Researcher: The target is a CATRA system-associated protein from Streptomycetaceae, possibly a single domain of it, and the binder is a nanobody.

The target sequence is: MAGVDVHVVLTTLENLGGWRMRDDRAWWEVGTALDELRVAVDRDDRDALRAAHRALAFLTPGGARAEPGPAGIPPHLRAQRDLLLNDLAALAAEEAAGDVRHGDSGR

The starting nanobody is: QVQLQESGGGLVQAGGSLRLSCVASGRSISRNLMVWFRQAPGKERKFVAAIISEFTVYAESVKGRFTISRDNAKNTVHLQMNSLKPEDTAVYYCHSFDLDLQEEYWGKGTQVTVSS

In silico complex, binder last:
Amino acid sequence: MAGVDVHVVLTTLENLGGWRMRDDRAWWEVGTALDELRVAVDRDDRDALRAAHRALAFLTPGGARAEPGPAGIPPHLRAQRDLLLNDLAALAAEEAAGDVRHGDSGR
Amino acid sequence: QVQLQESGGGLVQAGGSLRLSCVASGRSISRNLMVWFRQAPGKERKFVAAIISEFTVYAESVKGRFTISRDNAKNTVHLQMNSLKPEDTAVYYCHSFDLDLQEEYWGKGTQVTVSS
């Protein structure tokens, strides 16, 4: 099971639209992870996708004692997230079609 | 548990229009990735259109002719198909992926036949 299930990445990206972060530094870290996701998608590199997703998921706001952040997603990161979400949704759809053709050996 | 039921298929002449509907029951689809696929006889199932959140994605062969939409109040996804061509003839399947549960569901399909 190399790489990552695209649907897990979609879930994180969907949730990201509603994140509230502590400050601009926190959003900068999110932006770095989104850049890595963009590269992984463009290269069709599932191991890189898994690594970038894990980095993004670590930044999820709200642990048990997380203070509410005042900053919603900056416009430029929302645009980046939207493009990634669209591309990954297309990839997920192609995989669903391919699963029927492939006859899956691991399911 | 989600059950999907497609409707709206049928026979139509080239240049005509059809509106497919996919009604979901059991759970809300508001957070789901919803996809229309089609499968022509003897061919692989192919992606047609998808909707997630407020964003739509289309296969190149249907861009400008087909429009996917979602009505969360009715738990329904639609595919408006305009300027139909014989090449659009296929069984059209509704597919739902629940992002929270990580589970997929398929409808039984509806036949669309476009005559020249």

Where do they meet?

Modeller: At a mostly helical site, with target H7, L10, T11, E14 and N15 on one stretch, and D82, L85, N86 and an alanine-rich surface from A89 to A97 on another. Numbering is sequential along each chain, without an antibody scheme. All structures and binding outcomes here are computed predictions, not measurements. Each round is compared with the baseline, the best design so far.

Researcher: The first substitution is L33H in the binder's CDR1. The leucine only grazes target H7, L10, A89 and A92. What happens?

Modeller: Predicted affinity decreases, and the variant cannot be placed reliably on the target. Histidine may be too polar for a spot lined largely by leucine and alanines.

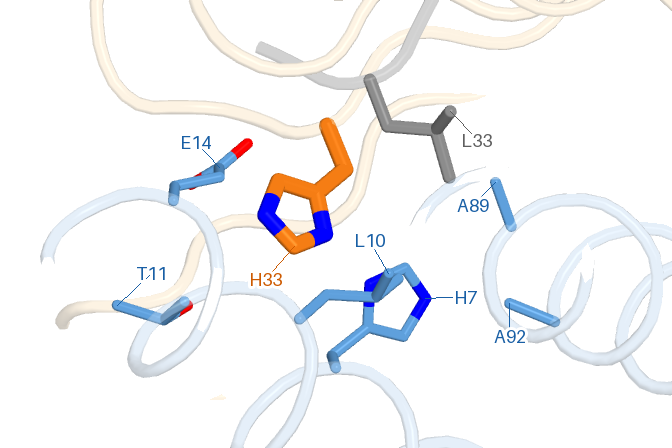
L33H is shown near target H7, L10, A89 and A92, with the old side chain gray, the new one orange and target residues blue. In every panel, a dashed line is a polar contact in that particular model; only those that persist from model to model count as bonds in the text.

Researcher: In CDR3, binder L99 rests against target E14, and its backbone hydrogen-bonds to T11. What about L99I?

Modeller: It is predicted to weaken binding. No dependable pose emerges. Isoleucine is similarly hydrophobic but branches closer to the backbone, so shape may be the problem.

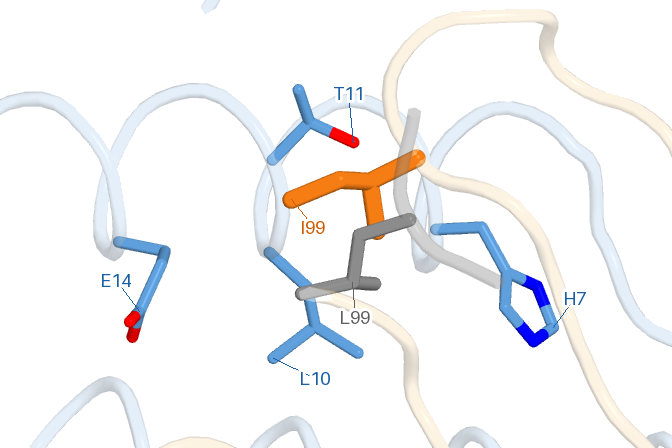
L99I is shown with target H7, L10, T11 and E14.

Researcher: And L99Y, replacing that same leucine beside target T11 and E14?

Modeller: It scores below the baseline, and its placement is uncertain. A long, rigid ring perhaps fits poorly where leucine lies against the helix.

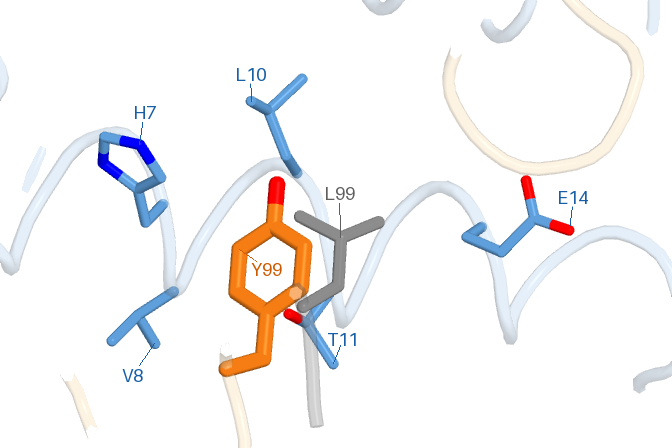
L99Y appears beside target H7, V8, L10, T11 and E14.

Researcher: Next, L33I comes with F97R. Binder L33 brushes the target patch around L10 and A89, while F97 in CDR3 leans on target H7.

Modeller: The pair is predicted to be deleterious. There is no trustworthy pose to inspect. Trading an aromatic ring for a charge could cost packing on H7, but either substitution may be responsible.

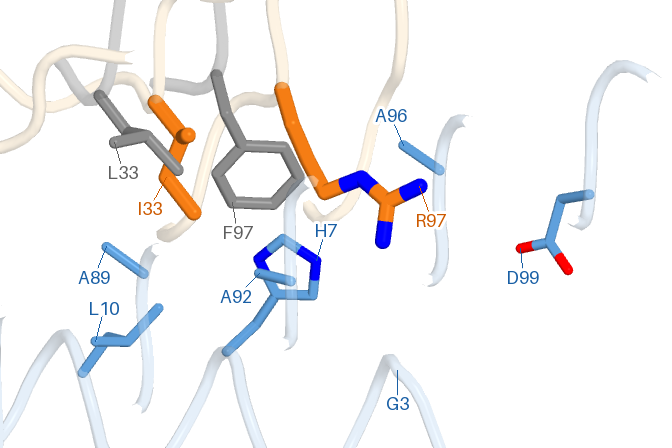
L33I and F97R are drawn with target residues including H7, L10, A89 and A92.

Researcher: What about L33F with V57T? Binder L33 has those same faint contacts, and V57 in CDR2 sits against target N86 and A90.

Modeller: Predicted affinity increases, and both substitutions enter the baseline. F33 packs against target H7, L10, A89, A92 and A93, and T57 against A89 and A90. Binder I52 gains contact with target L10, although binder L99 loses its backbone hydrogen bond. The larger nonpolar ring plausibly fills space that leucine leaves open, but this round cannot divide the credit.

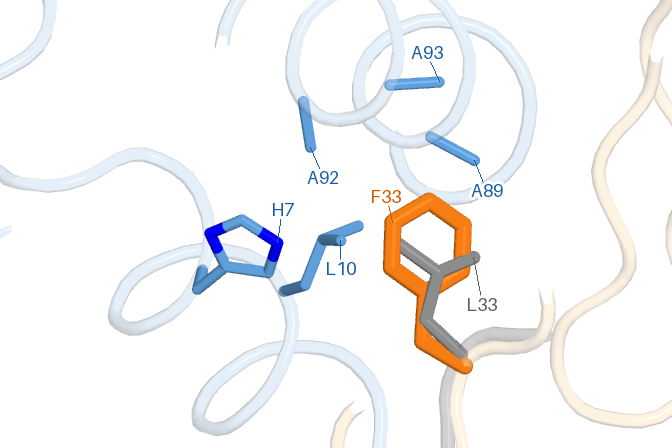
L33F is shown among target H7, L10, A89, A92 and A93.

Researcher: Binder Q102, in CDR3, hydrogen-bonds to target T11. How does Q102F fare?

Modeller: The modelled interaction gets much weaker. F102 lies against target H7 and V8, and the backbone bond from binder L99 to T11 returns. Phenylalanine's side chain cannot replace glutamine's hydrogen bond, however, and the added packing apparently does not compensate.

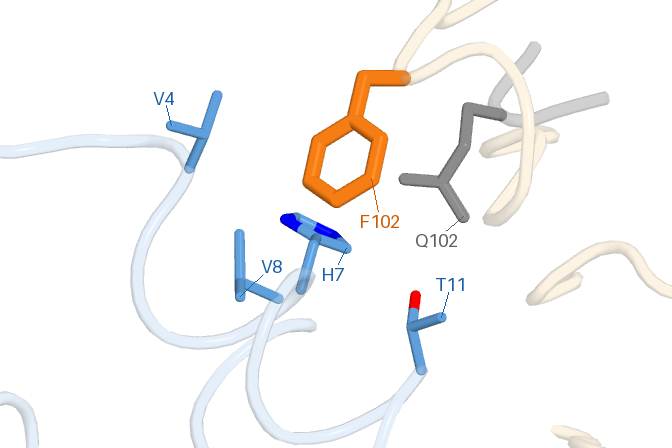
Q102F appears with target V4, H7, V8 and T11.

Researcher: The next round combines S53T and F97L. Binder S53, in CDR2, just reaches target E14, and F97 contacts target H7.

Modeller: Together they score far below the baseline, with no reliable pose. Threonine's extra methyl might crowd the loop, or leucine might cover H7 less well than a ring does. The two effects are not separated.

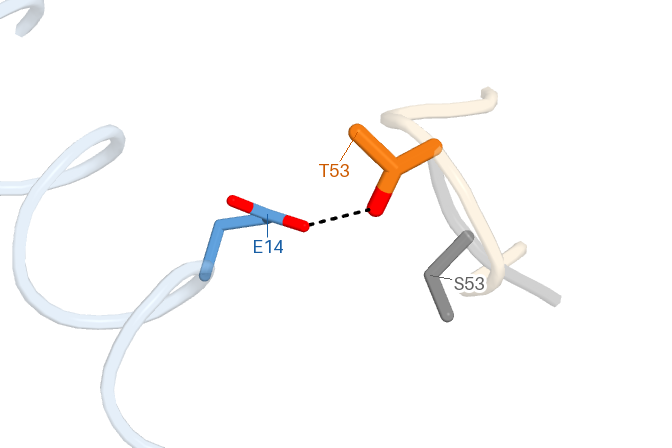
S53T is shown beside target E14.

Researcher: What does S53Y do alone, at that glancing contact with target E14?

Modeller: Predicted affinity decreases sharply. The binder has no well-defined placement, so I can only infer that tyrosine is too bulky to fit there without disturbing the interface.

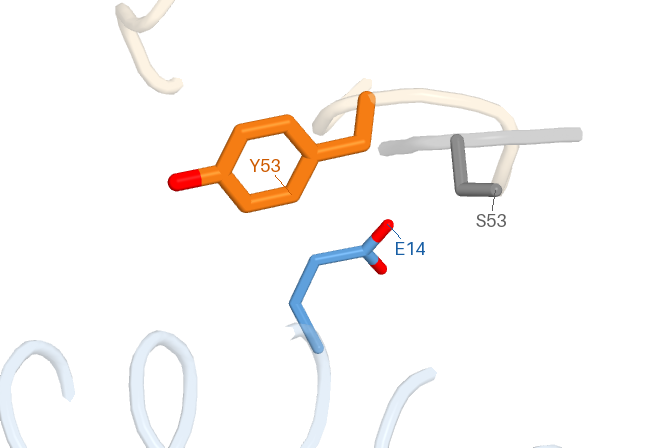
S53Y is drawn next to target E14.

Researcher: Suppose S53Y comes with Q102I, changing both the serine near target E14 and the glutamine bonded to target T11.

Modeller: That is predicted to be strongly deleterious, and the contacts are unresolved. Isoleucine offers no side-chain hydrogen bond, but S53Y alone already does badly, so the cost of Q102I is unknown.

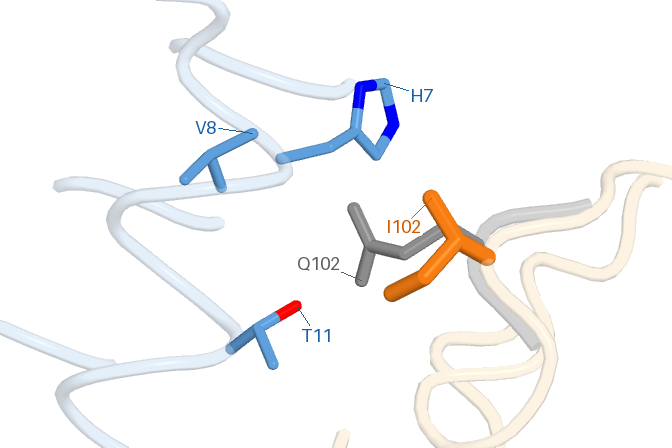
Q102I is shown near target H7, V8 and T11, with the variant laid onto the earlier design's pose.

Researcher: Then come R31L and L99Y. Binder R31, in CDR1, hydrogen-bonds to target N15, and L99 now lies against target T11 and E14.

Modeller: They are predicted to weaken binding greatly. No convincing pose results. Leucine lacks arginine's hydrogen-bonding groups, and L99Y is unfavorable in the starting design, so both may contribute.

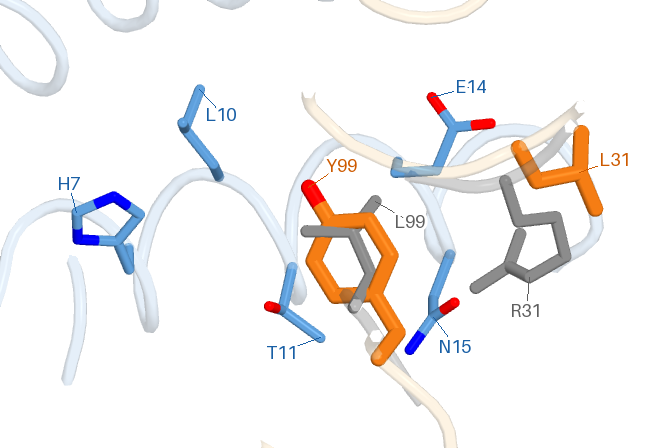
R31L and L99Y are overlaid on the earlier design's pose, near target T11, E14 and N15.

Researcher: And S53H, putting histidine where serine skims target E14?

Modeller: This scores far below the baseline and leaves the binding geometry uncertain. Along with the threonine and tyrosine variants, it suggests that a small side chain suits this position.

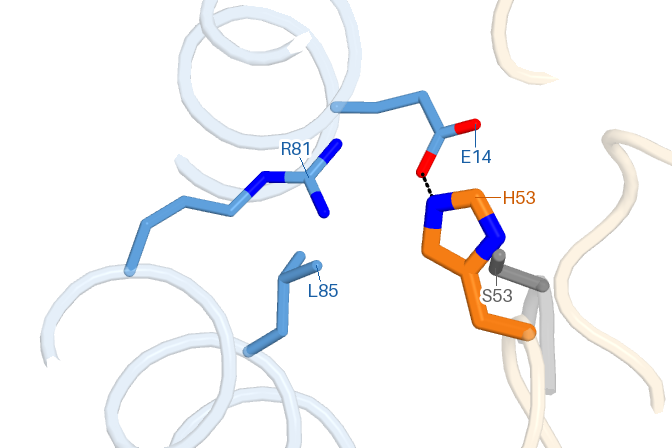
S53H appears with target E14, R81 and L85.

Researcher: Binder T56, in CDR2, makes only marginal contact with target N86. What follows from T56A?

Modeller: It is predicted to be beneficial and joins L33F and V57T in the baseline. A56 still only grazes N86, and binder framework residue F37 loses its packing against target A93. The contacts do not explain the gain.

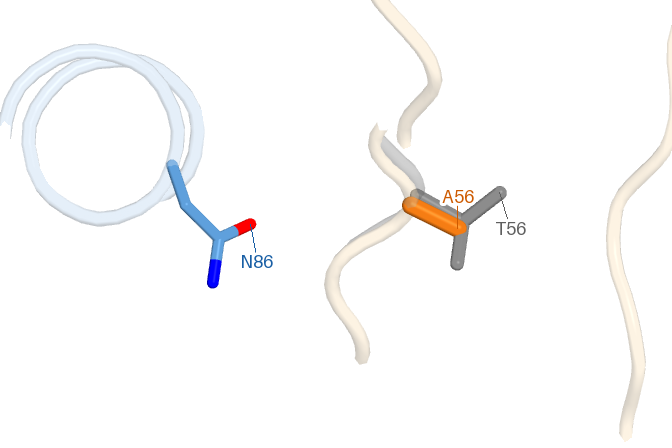
T56A is shown beside target N86.

Researcher: How about R31G with L99I? The binder's arginine bonds to target N15, and its leucine covers target T11 and E14.

Modeller: The modelled interaction gets weaker. G31 has no lasting target contact, and I99 lies against target H7 and V8 instead. Binder S53 gains a hydrogen bond to E14, but binder Q102 loses its bond to T11, and I52 its contact with target L85. The lost hydrogen bonds may outweigh what the rearrangement adds.

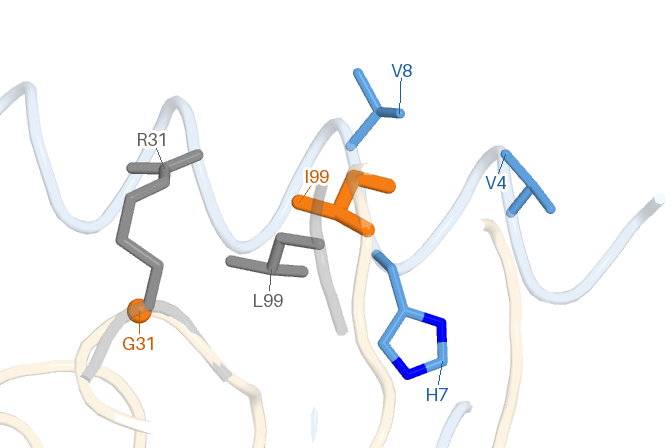
R31G and L99I are shown with target V4, H7 and V8, with the old binder laid onto the new pose.

Researcher: Next is R31M with S53Y, at the arginine bonded to target N15 and the serine bordering target E14.

Modeller: Predicted affinity decreases steeply. M31 makes no stable contact, while Y53 packs against target T11 and E14, and the pose shifts. Despite some new contacts elsewhere, binder F33 leaves target A89 and A92, and binder V35 leaves A93. Accommodating tyrosine may pull CDR1 off the alanine surface, though R31M could also contribute.

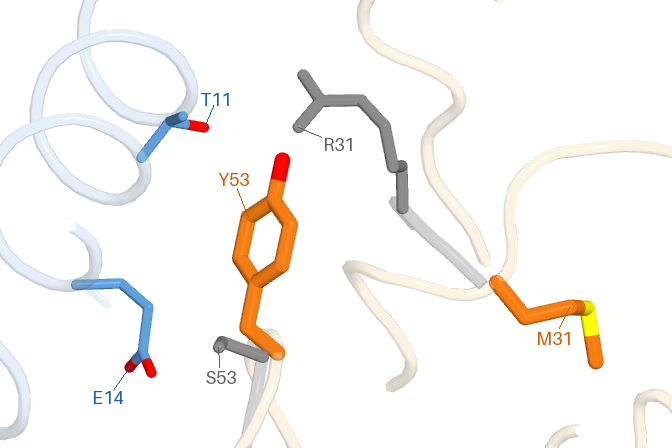
R31M and S53Y appear with target T11 and E14, with the old binder superimposed on the new pose.

Researcher: Binder F33 sits against target H7, L10, A89 and A92. What does F33S do?

Modeller: It is predicted to weaken binding substantially, and no clear pose remains. Small, polar serine presumably cannot bridge the two helical stretches. This single substitution supports the importance of the phenylalanine itself.

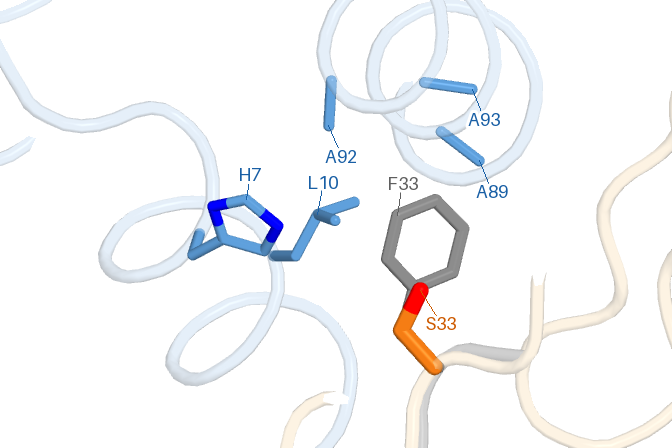
F33S is overlaid on the earlier design's pose, among target H7, L10, A89, A92 and A93.

Researcher: In CDR2, F55H comes with A56R. Binder F55 contacts target D82 and L85, while A56 hardly reaches N86.

Modeller: The pair scores below the baseline. H55 packs against target L85 and N86 and hydrogen-bonds to N86, while R56 stays peripheral. Position 55 no longer packs against D82, and binder T57 loses target A89. Those losses may outweigh the new bond, but neither substitution is tested alone.

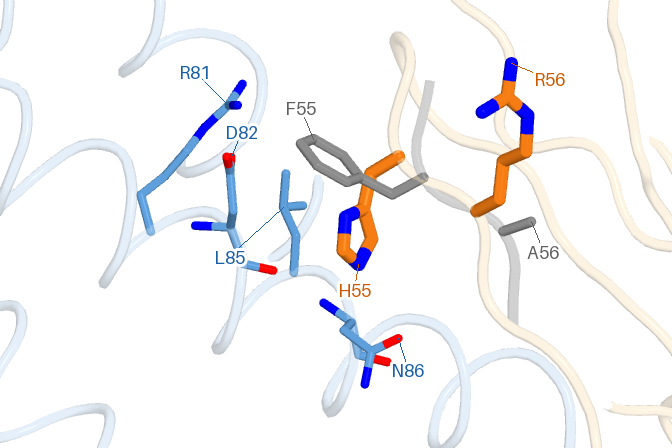
F55H and A56R are drawn with target R81, D82, L85 and N86.

Researcher: What about L99I alone on the current baseline, where the leucine meets target T11 and E14?

Modeller: Here it is predicted to be strongly deleterious, with no credible placement. Unfavorable results in two backgrounds suggest that leucine's shape matters beyond its hydrophobicity.

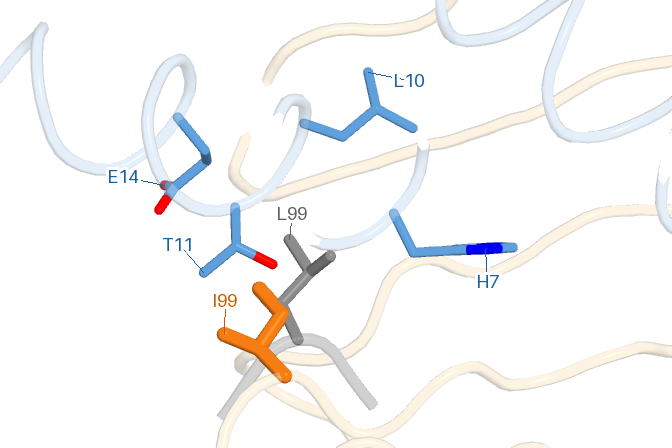
L99I appears near target H7, L10, T11 and E14.

Researcher: And R31T with L99I, replacing the arginine at target N15 and the leucine at target T11 and E14?

Modeller: Predicted affinity decreases. Much as in the glycine version, T31 has no persistent contact, I99 moves to target H7 and V8, and binder S53 bonds to E14. Binder Q102, I52 and T57 lose their contacts with target T11, L85 and A90, respectively. The recurring arrangement seems a poor exchange for the original one.

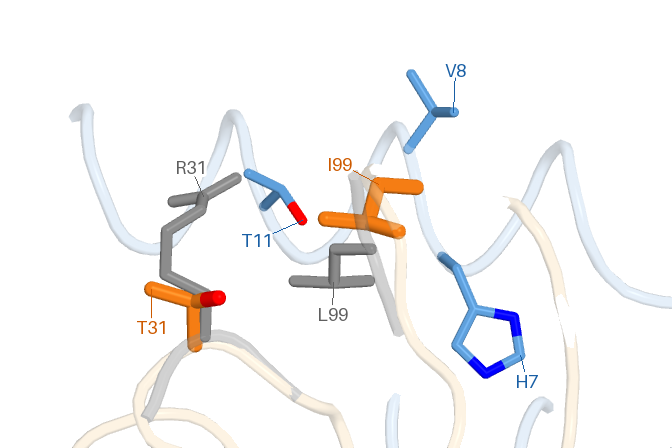
R31T and L99I are shown with target H7, V8 and T11, with the old binder laid onto the new pose.

Researcher: Now N32D comes with F55N. Binder N32, in CDR1, has no consistent target contact, and F55 rests on target D82 and L85.

Modeller: The pair is predicted to strengthen binding and is carried forward. N55 packs against D82 and hydrogen-bonds to it, while D32 still has no regular partner. Binder F37, F47 and I52 gain packing against target A93, A90 and E14, respectively. An amide donor plausibly suits the acidic D82 better than a phenyl ring, although an indirect contribution from N32D cannot be excluded.

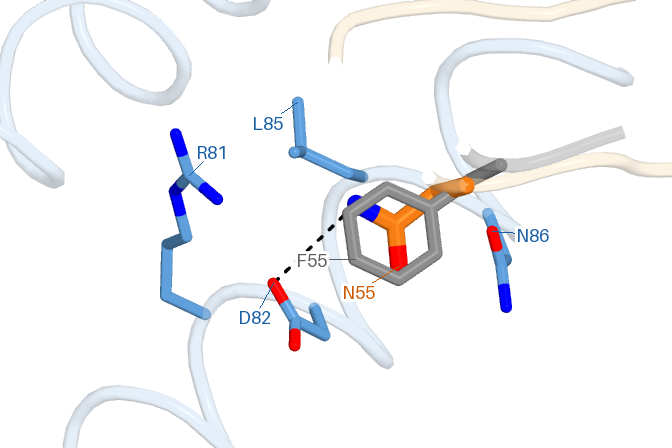
F55N is shown with target R81, D82, L85 and N86.

Researcher: Which design is best overall?

Modeller: That one, carrying N32D, L33F, F55N, T56A and V57T. It scores far above the start, and its predicted interface is moderately confident.

Its sequence is: QVQLQESGGGLVQAGGSLRLSCVASGRSISRDFMVWFRQAPGKERKFVAAIISENATYAESVKGRFTISRDNAKNTVHLQMNSLKPEDTAVYYCHSFDLDLQEEYWGKGTQVTVSS

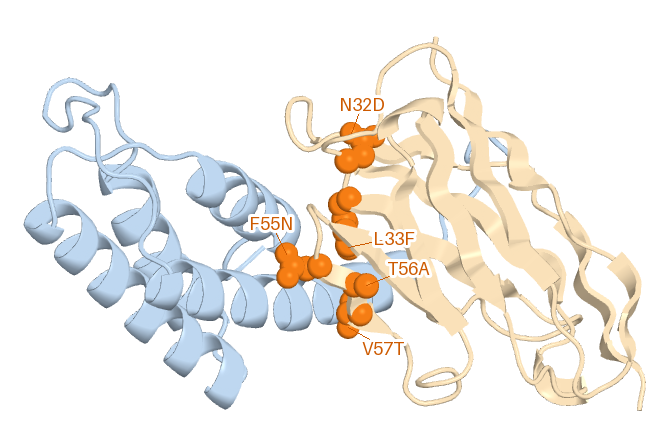
The final complex shows the target in pale blue and the binder in pale orange, with side chains that differ from the start as orange spheres.

Researcher: What does this target want from a binder?

Modeller: The predictions favor a nonpolar center with hydrogen bonds around it. Binder F33 supplies a large hydrophobic ring across target H7, L10, A89 and A92. Binder V35, T57 and framework F37 and F47 cover the alanine-rich surface, I52 reaches target L10, E14 and L85, and F97 meets target H7.

Around that center, they favor polar partners: binder R31 for a salt bridge to target E14 and a hydrogen bond to N15, Q102 for target T11, and N55 for target D82. The evidence at positions 31, 55, 57 and 97 comes only from paired substitutions.

They also favor leucine at binder position 99 and small residues at 53 and 56. They argue against polar residues at 33, rings at 53, isoleucine or tyrosine at 99, and trading the hydrogen bond of Q102 for hydrophobic bulk.